# Tuning a minibinder against a viral cysteine peptidase

The starting design is an 84-residue minibinder that rests two helices and the long loop between them against a papain-like cysteine peptidase from Megamimivirinae.

Starting binder: FEAAAESIMDEVMADDSIPDDEAFNRVADLFLSRNFGGSGSYFGYGDDDDDDRSGRISIEEAQPYLRELRPLFEEYLERRRRRR

Target, possibly one domain of the full protein: MKNIVSLGIGCGVAIYLEKLEMRQEAYPFDYIWCQNLKNLNHILSDDFKIFLDKSYYIKINQDDPNRIHHKYYNNLEDNFNALFAHHNIFDEKVYKSFERRIERFYGLKNKNNIFITFIIDYDNNSNSIINEYYNTVSIMKNKGFNDSQFILVIISKGDKSFLKLIEENNMHKIYVFTYKNTYGCGLFEGEDDEIISDFFKKLL

Co-folded model of the target and the binder:
């Protein structure tokens, strides 16, 4: 059975996998916030070494126990955008869960998986996103995920709801998704929800 | 519900530099995190070895709250514009 896994950069992929009952295991990029593809690529490149280094963890937002910043991956002046946006990583059981998630992630080497990345294009700068995503795919293939498929969905707000394949080759697929309305928290409304849900369902 | 939501909106909108769509995303996230987050993700299903963290919310259970939050946020923005 083909496994569909979030490759970041935020919560949206895991949210839809869960909503559609397609998420059976937790993986390390589920429900965290990498902020950008450069951070994702660094996490992958050093095999989560700094990601798991507790000396980089810092509590800035005192009102939310599950919002823990990372000194390397986060802008520490930004109280909201924390790498561990939904996990109290200081809790040893939570930390051990991430260790198991990472082990499970690397257990997917040499298997046919589908890795999906969502990224919101706030600046209409899709070329920069695509170029960095080529690096993401290259890193993953060099680390033993060369039998897997890679899909990028570039998300932007617009006047019409649509999903369009803009690039496909033997290494990856890239889509553009334009949405009209969102519920927040990675969830879309109405027609937008139907479009993105159908995208996931067609992967099976 | 409304009073808790408005308190979070005051907190988020204290930062003028963020676009309205991102502000709503932050309001929604903080609301769910504070009411349903426990010691982990409010939506998060951990792996087999995670502790049972009662108080979590399913995506289906959260959607009504998110649907109700949006018009409250739009009303908040409208009141804020009128105060200028």
């Amino acid at each position: 059975m083909k496994n569909i896994v979030s490759l970041g950069i935020g919560c949206g992929v895991a949210i839809y996998l869960e909503k559609l009952e397609m998420r059976q295991e937790a993986y390390p990029f589920d429900y965290i916030w990498c902020q950008n593809l450069k951070n994702l690529n660094h996490i992958l490149s050093d095999d989560f070494k700094i990601f798991l280094d507790k000396s980089y963890y810092i509590k800035i937002n005192q009102d939310d126990p599950n919002r823990i910043h990372h000194k390397y991956y986060n802008n520490l002046e930004d109280n909201f955008n924390a790498l561990f946006a939904h996990h109290n990583i200081f809790d040893e059981k939570v930390y051990k869960s991430f260790e198991r998630r990472i082990e499970r992630f690397y257990g997917l080497k040499n298997k046919n998986n589908i890795f999906i990345t969502f990224i919101i294009d706030y600046d209409n700068n899709s070329n920069s996103i695509i170029n960095e995503y080529y690096n993401t795919v290259s890193i993953m293939k060099n680390k033993g995920f060369n039998d897997s498929q890679f899909i990028l969905v570039i998300i932007s707000k617009g006047d019409k709801s649509f999903l369009k394949l803009i690039e496909e080759n033997n290494m990856h697929k890239i889509y553009v998704f334009t949405y009209k309305n969102t519920y927040g928290c990675g969830l879309f409304e109405g027609e937008d929800d139907e479009i993105i849900s159908d995208f996931f369902k067609k992967l099976l | 519900f409304e009073a808790a939501a408005e308190s979070i909106m005051d907190e988020v909108m204290a930062d003028d530099s963020i676009p309205d769509d991102e502000a709503f995303n932050r309001v929604a996230d903080l609301f769910l995190s504070r009411n349903f987050g426990g010691s982990g993700s409010y939506f998060g299903y951990g792996d087999d070895d995670d502790d049972d963290r009662s108080g979590r919310i399913s995506i289906e259970e959260a959607q009504p709250y998110l649907r109700e939050l949006r018009p409250l946020f739009e009303e908040y923005l409208e009141r804020r514009r009128r105060r200028r």

Binder helix 2 runs past target K157, Y122, F80 and D64. The loop touches target H86 and I15 and brings aspartates to target R100, R101 and R104, while helix 3 lies against target K19, Y183 and L187. All structures and binding outcomes here come from computational prediction, not measurement. Each candidate is made from, and compared with, the best design so far, called the parent sequence.

## 1. F24I, N25R, R53E and I59V

What do these four mutations do together?

Predicted binding is essentially unchanged, and none is kept. In helix 2, I24 only grazes target Y183 and G184, which phenylalanine covers in the parent. R25 trades a hydrogen bond to the target C185 backbone for one to N81 and contact with W33. In helix 3, the shorter V59 loses target I15 and E18, while loop position 53 stays free. Gains and losses may cancel.

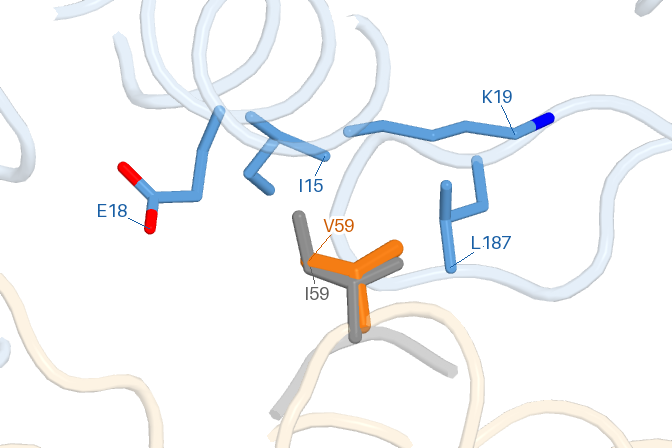
I59V beside target I15, E18, K19 and L187, with the old side chain gray, the new one orange and target residues blue. In every panel, a dashed line is a polar contact in that particular model; some don't hold up in repeat predictions, and the text doesn't count them.

## 2. D49Y and L66V

How does this pair compare with the starting design?

It ranks about level, so the parent sequence stays. Loop residue 49 gives up its salt bridge to target R100, but as tyrosine it lies against target K93 and V94, with backbone hydrogen bonds to S97 and R101. In helix 3, V66 touches target G184 instead of Y183. The new contacts appear to compensate for the old.

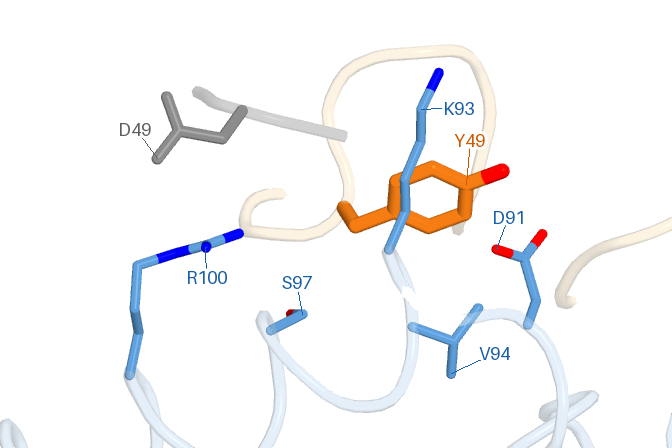
D49Y near target K93, V94, S97 and R100, with the old binder laid onto the new pose.

## 3. F43L and D51N

Do these loop mutations alter predicted affinity?

The predicted effect is neutral, and both are dropped. L43 preserves the contact with target I15 and adds Y31, suggesting that an aromatic ring is dispensable here. Position 51 only brushes the target in either form.

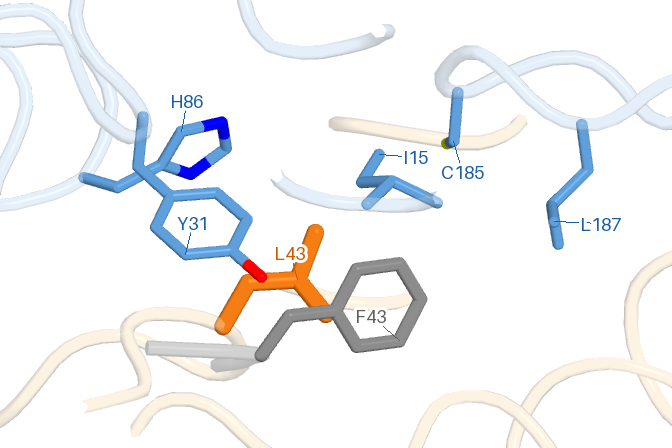
F43L among target I15, Y31, H86, C185 and L187.

## 4. S33N, S41P, R56K and Q63E

What follows from this combination?

Predicted binding is improved, and the candidate becomes the parent sequence. In helix 2, N33 keeps serine's hydrogen bond to target D64 and adds one to the A85 backbone. Loop residue 41, formerly against target H86 alone, now meets Y31 and H87 too. Proline may suit these aromatic rings while stiffening a flexible loop.

In helix 3, E63 turns glancing contacts into a salt bridge with target K19 and packing against Y183. Loop position 56 remains unengaged. No single mutation can take the credit.

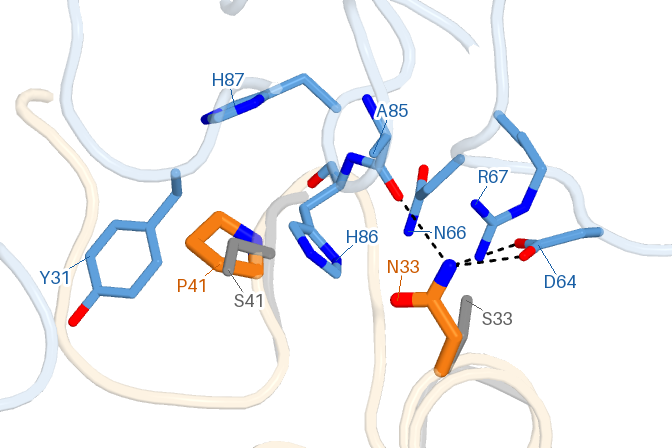
S33N and S41P with target Y31, D64, A85, H86 and H87.

## 5. D21W and Y45R

Which way does this pair move the prediction?

Predicted affinity rises, and both mutations are carried forward. In helix 2, W21 gives up aspartate's salt bridge to target K157 but spreads across I120, Y122 and K157, a patch that may reward a broad nonpolar surface more than a charge. Loop residue 45 exchanges contact with target E18 for a backbone hydrogen bond to R23. Binder N33 also gains a hydrogen bond to target N66.

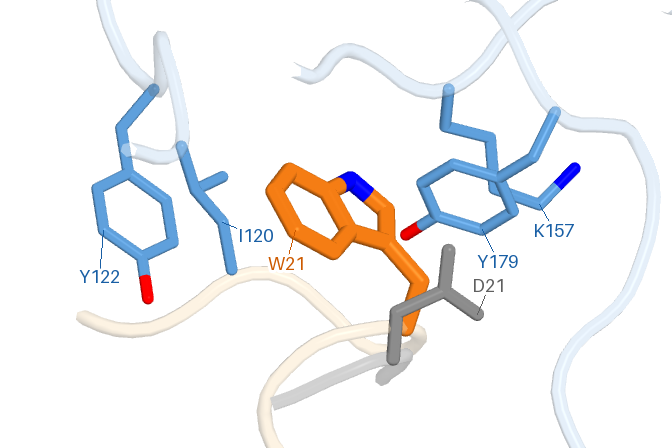
D21W beside target I120, Y122, K157 and Y179.

## 6. R34Y and L66F

What comes of adding these two aromatic rings?

The candidate ranks far worse and is discarded. In helix 2, R34 lies against target D63 and D64 and forms a salt bridge with the latter, whereas Y34 holds no lasting contact. F66 adds target L187 to its contact with Y183, but binder W21 slips off target I120 and K157. Removing a positive charge from an acidic patch plausibly contributes.

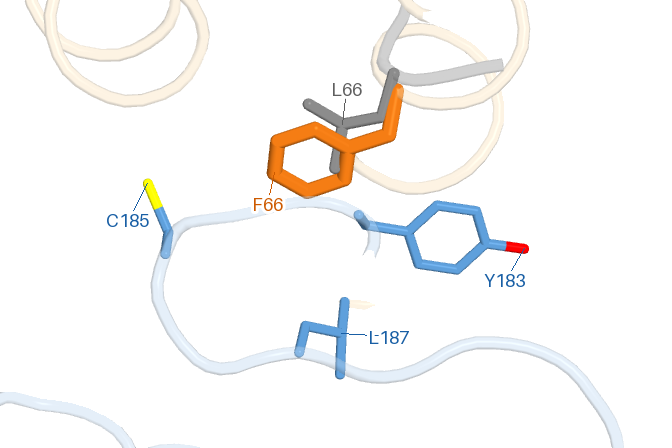
L66F beside target Y183, C185 and L187.

## 7. D47R and L66F

How does L66F fare with D47R as its partner?

The predicted effect is negative, so the parent sequence stands. Loop position 47 goes from marginal contact to none, and F66 reaches target C185 and L187 as well as Y183. Binder A28 and L32 lose target G184 and C185, so the ring may displace helix 2, although the charge reversal could also matter.

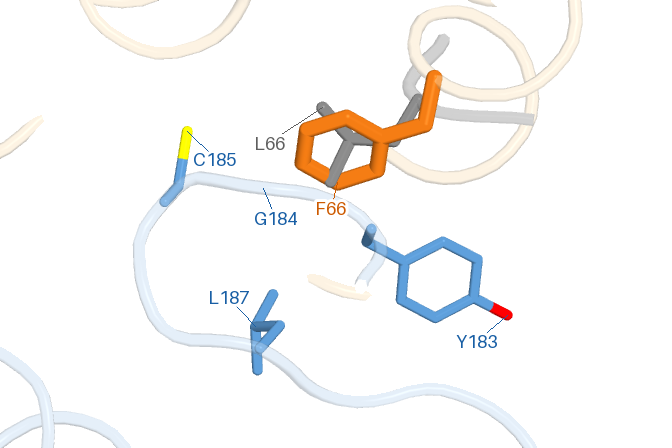
L66F with target Y183, G184, C185 and L187.

## 8. R26W and G44R

Do these larger side chains help or hurt?

They are predicted to diminish binding greatly and are not kept. In helix 2, W26 retains target F80 and adds W33 and N81, while loop residue 44 still only skims target E18. Meanwhile, binder E22 and N33 lose their hydrogen bonds to target Y122 and N66, respectively. The added bulk may unsettle the helix.

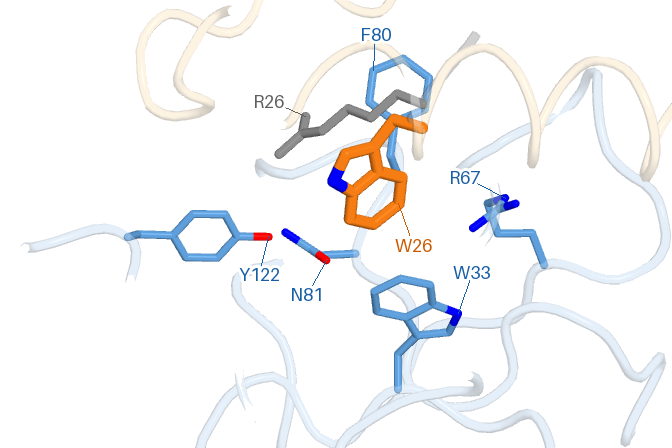
R26W among target W33, R67, F80, N81 and Y122.

## 9. N33S and P41S

What happens when both positions return to serine?

Predicted affinity falls sharply, and the parent sequence is retained. S33 keeps the hydrogen bond to target D64 but lacks those to N66 and H86. S41 touches target Y31 and bonds backbone to backbone with H86, yet loses proline's fit against the histidines. Binder R34 also leaves target D63 and D64. Serine seems too small to do the same work at one or both sites.

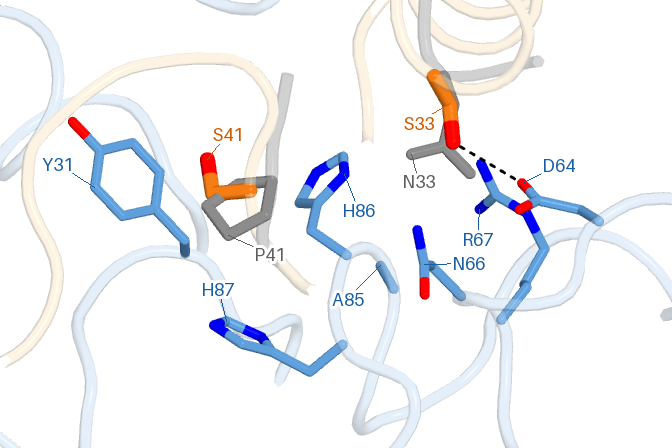
N33S and P41S with target Y31, D64, N66, H86 and H87.

## 10. W21E, G37S, D50N and D52S

Where does this set of polar replacements rank?

It ranks worse and is set aside. E21 hydrogen-bonds to target Y179 and stays against Y122 and K157, but loses the hydrophobic I120. In the loop, N50 forfeits the salt bridge to target R100, though binder D49 picks one up. Positions 37 and 52 make little or no contact either way, which makes 21 and 50 the likelier causes.

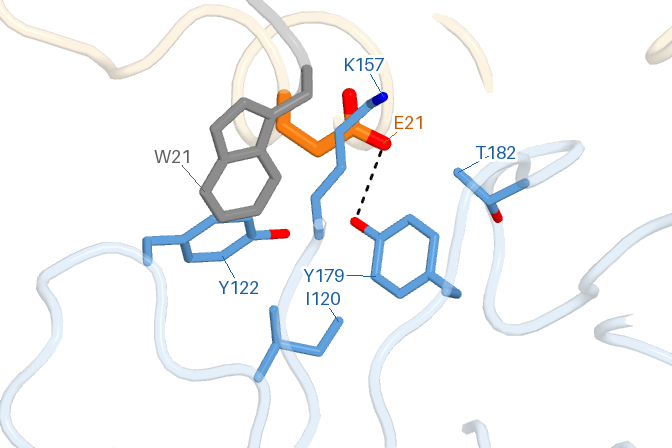
W21E near target I120, Y122, K157 and Y179.

## 11. G38N and P41S

What if P41S comes with G38N, leaving N33 in place?

Predicted binding is strongly reduced, and neither mutation is adopted. Loop residue 38 keeps its backbone hydrogen bond to target N66, while S41 rests against target Y31 but no longer against H86 or H87. Binder N33 loses its bonds to target N66 and H86, suggesting that proline helps position residues beyond its own. Losing glycine's flexibility may also count.

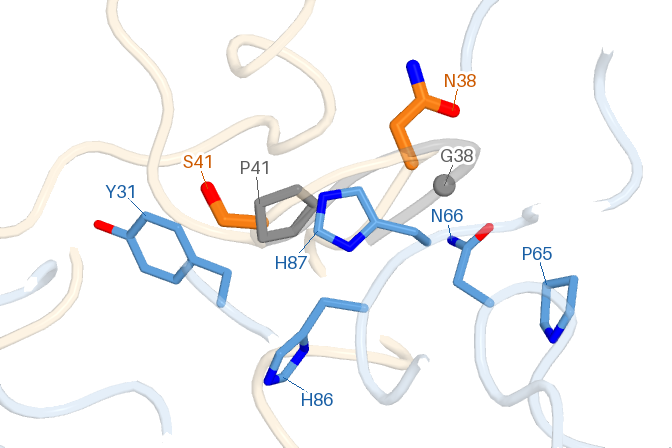
P41S and G38N with target Y31, P65, N66, H86 and H87.

## 12. W21Q, R26L, A28N and G44I

What is the net effect of these four mutations?

They are predicted to diminish binding, so the parent sequence remains. L26 preserves contact with target F80, and I44 settles against target E18. In helix 2, N28 swaps contact with target G184 for a hydrogen bond to the Y183 backbone. However, Q21 misses target I120, and binder E22 and N33 lose their bonds to target Y122 and N66. These losses apparently outweigh the additions.

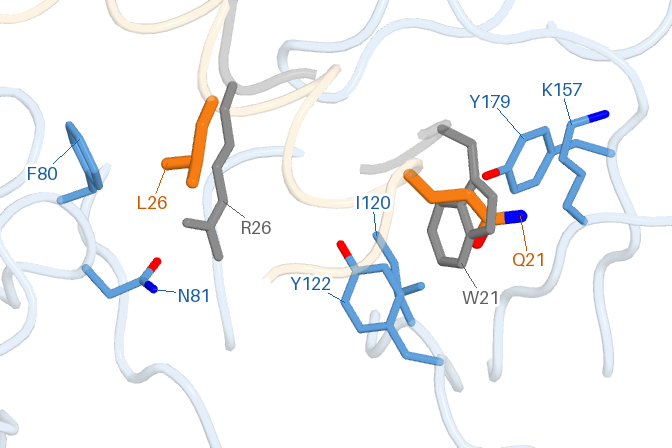
W21Q and R26L beside target F80, I120, Y122 and K157.

## 13. S39W and P41E

How does the design respond to these loop mutations?

The predicted effect is strongly negative, and both are rejected. W39 nestles among target I15, Y31, H86 and C185 but abandons serine's hydrogen bonds to N88 and D91. E41 replaces proline's ring contacts with a hydrogen bond to target H87 and a salt bridge to R101. The loop seems to rearrange at the expense of helix 2, which loses contacts with target N66, G184 and C185.

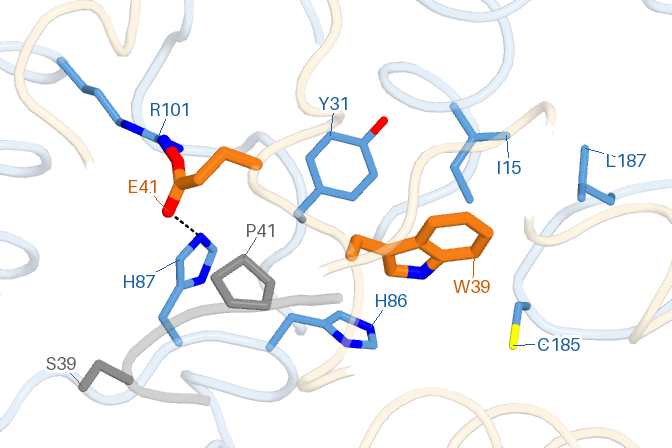
S39W and P41E near target I15, Y31, H86, H87 and R101, with the old binder laid onto the new pose.

## 14. F1M and P64V

What difference, if any, does this pair make?

It is predicted to boost binding and joins the parent sequence. Neither the N-terminal residue nor position 64 in helix 3 has a stable target contact before or after, so direct contacts do not explain the gain. Replacing proline might regularize the helix, and neighboring E63 does regain its salt bridge to target K19, but that explanation is tentative.

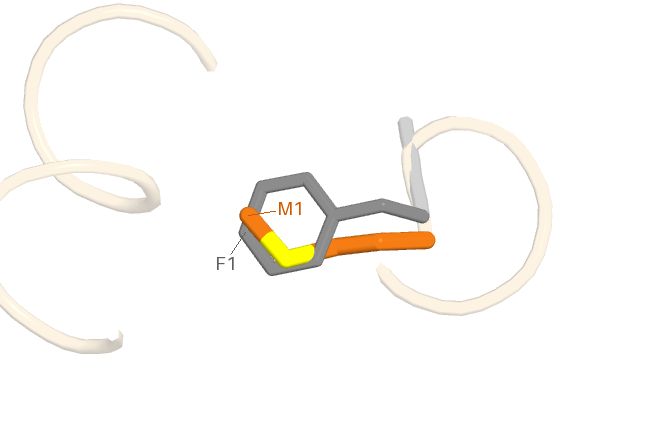
F1M, with no target residue close enough to be drawn.

## 15. F24Y and D50S

How do these two hydroxyl-bearing replacements perform?

Predicted affinity falls steeply, and neither is kept. Y24 converts a faint touch on target Y183 into a hydrogen bond with its backbone, but S50 loses the salt bridge to target R100. The bridge from binder R34 to target D64 goes too, as does the contact of binder P41 with target H86. Removing the aspartate may loosen the loop's anchoring.

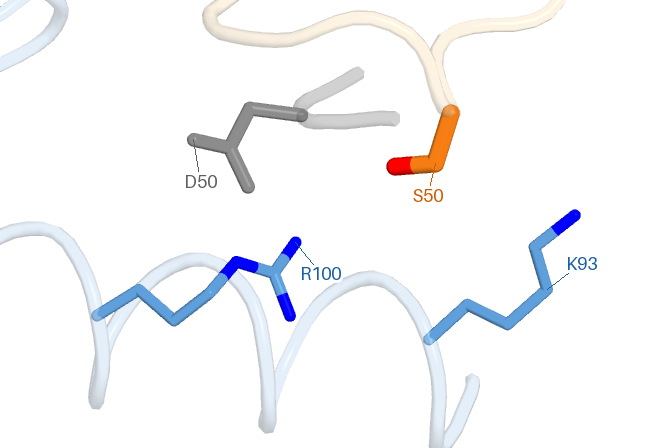
D50S near target K93 and R100, with the old binder laid onto the new pose.

## 16. R34Y and G44K

What results when R34Y is paired with G44K?

The candidate ranks far worse, leaving the parent sequence in place. Y34 merely grazes target D63 and has no salt bridge to D64, and binder N33 loses its bond to target N66. Position 44 hardly engages the target either way. Together with candidate 6, this points to the missing arginine, though neither candidate isolates it.

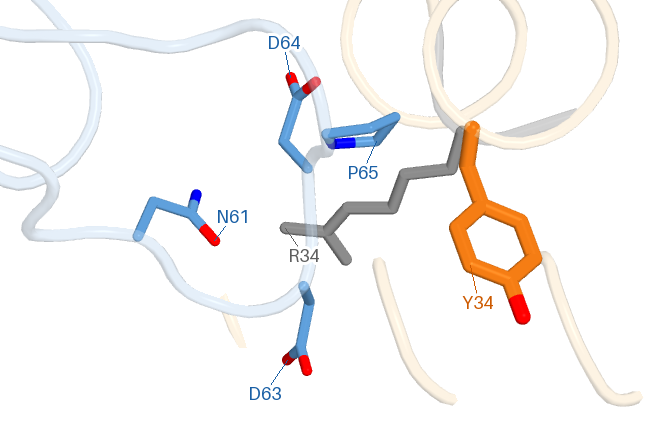
R34Y beside target N61, D63, D64 and P65.

## What this target wants from a binder

The best design is candidate 14, which ranks far better than the start and has a confidently predicted interface. It carries F1M, D21W, S33N, S41P, Y45R, R56K, Q63E and P64V.

Final binder: MEAAAESIMDEVMADDSIPDWEAFNRVADLFLNRNFGGSGPYFGRGDDDDDDRSGKISIEEAEVYLRELRPLFEEYLERRRRRR

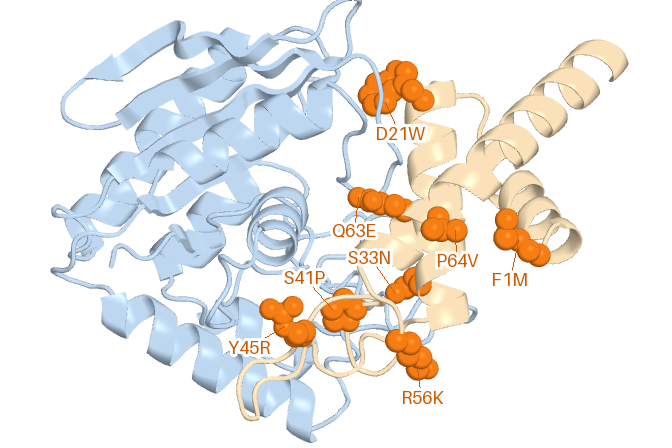
The whole final complex, with the target pale blue, the binder pale orange and side chains that differ from the start as orange spheres.

Because mutations always come in groups, preferences at single positions are inferences. On helix 2, the predictions favor a broad aromatic at 21 against target Y122 and K157, asparagine at 33 to bond with target D64, N66 and H86, and arginine at 34 beside the acidic target D63 and D64.

In the loop, they favor proline at 41 among target Y31, H86 and H87, a hydrophobic residue at 43 against target I15, and aspartate at 50 facing target R100. On helix 3, they favor glutamate at 63 opposite target K19 and modest aliphatic side chains at 59 and 66.

Predicted binding is reduced in candidates with glutamate or glutamine at 21, tyrosine at 34, no proline at 41 once it is established, a neutral residue at 50, or added bulk at 44 or 66. Above all, the predictions favor preserving the network around binder N33, R34 and P41 over adding contacts that disturb it.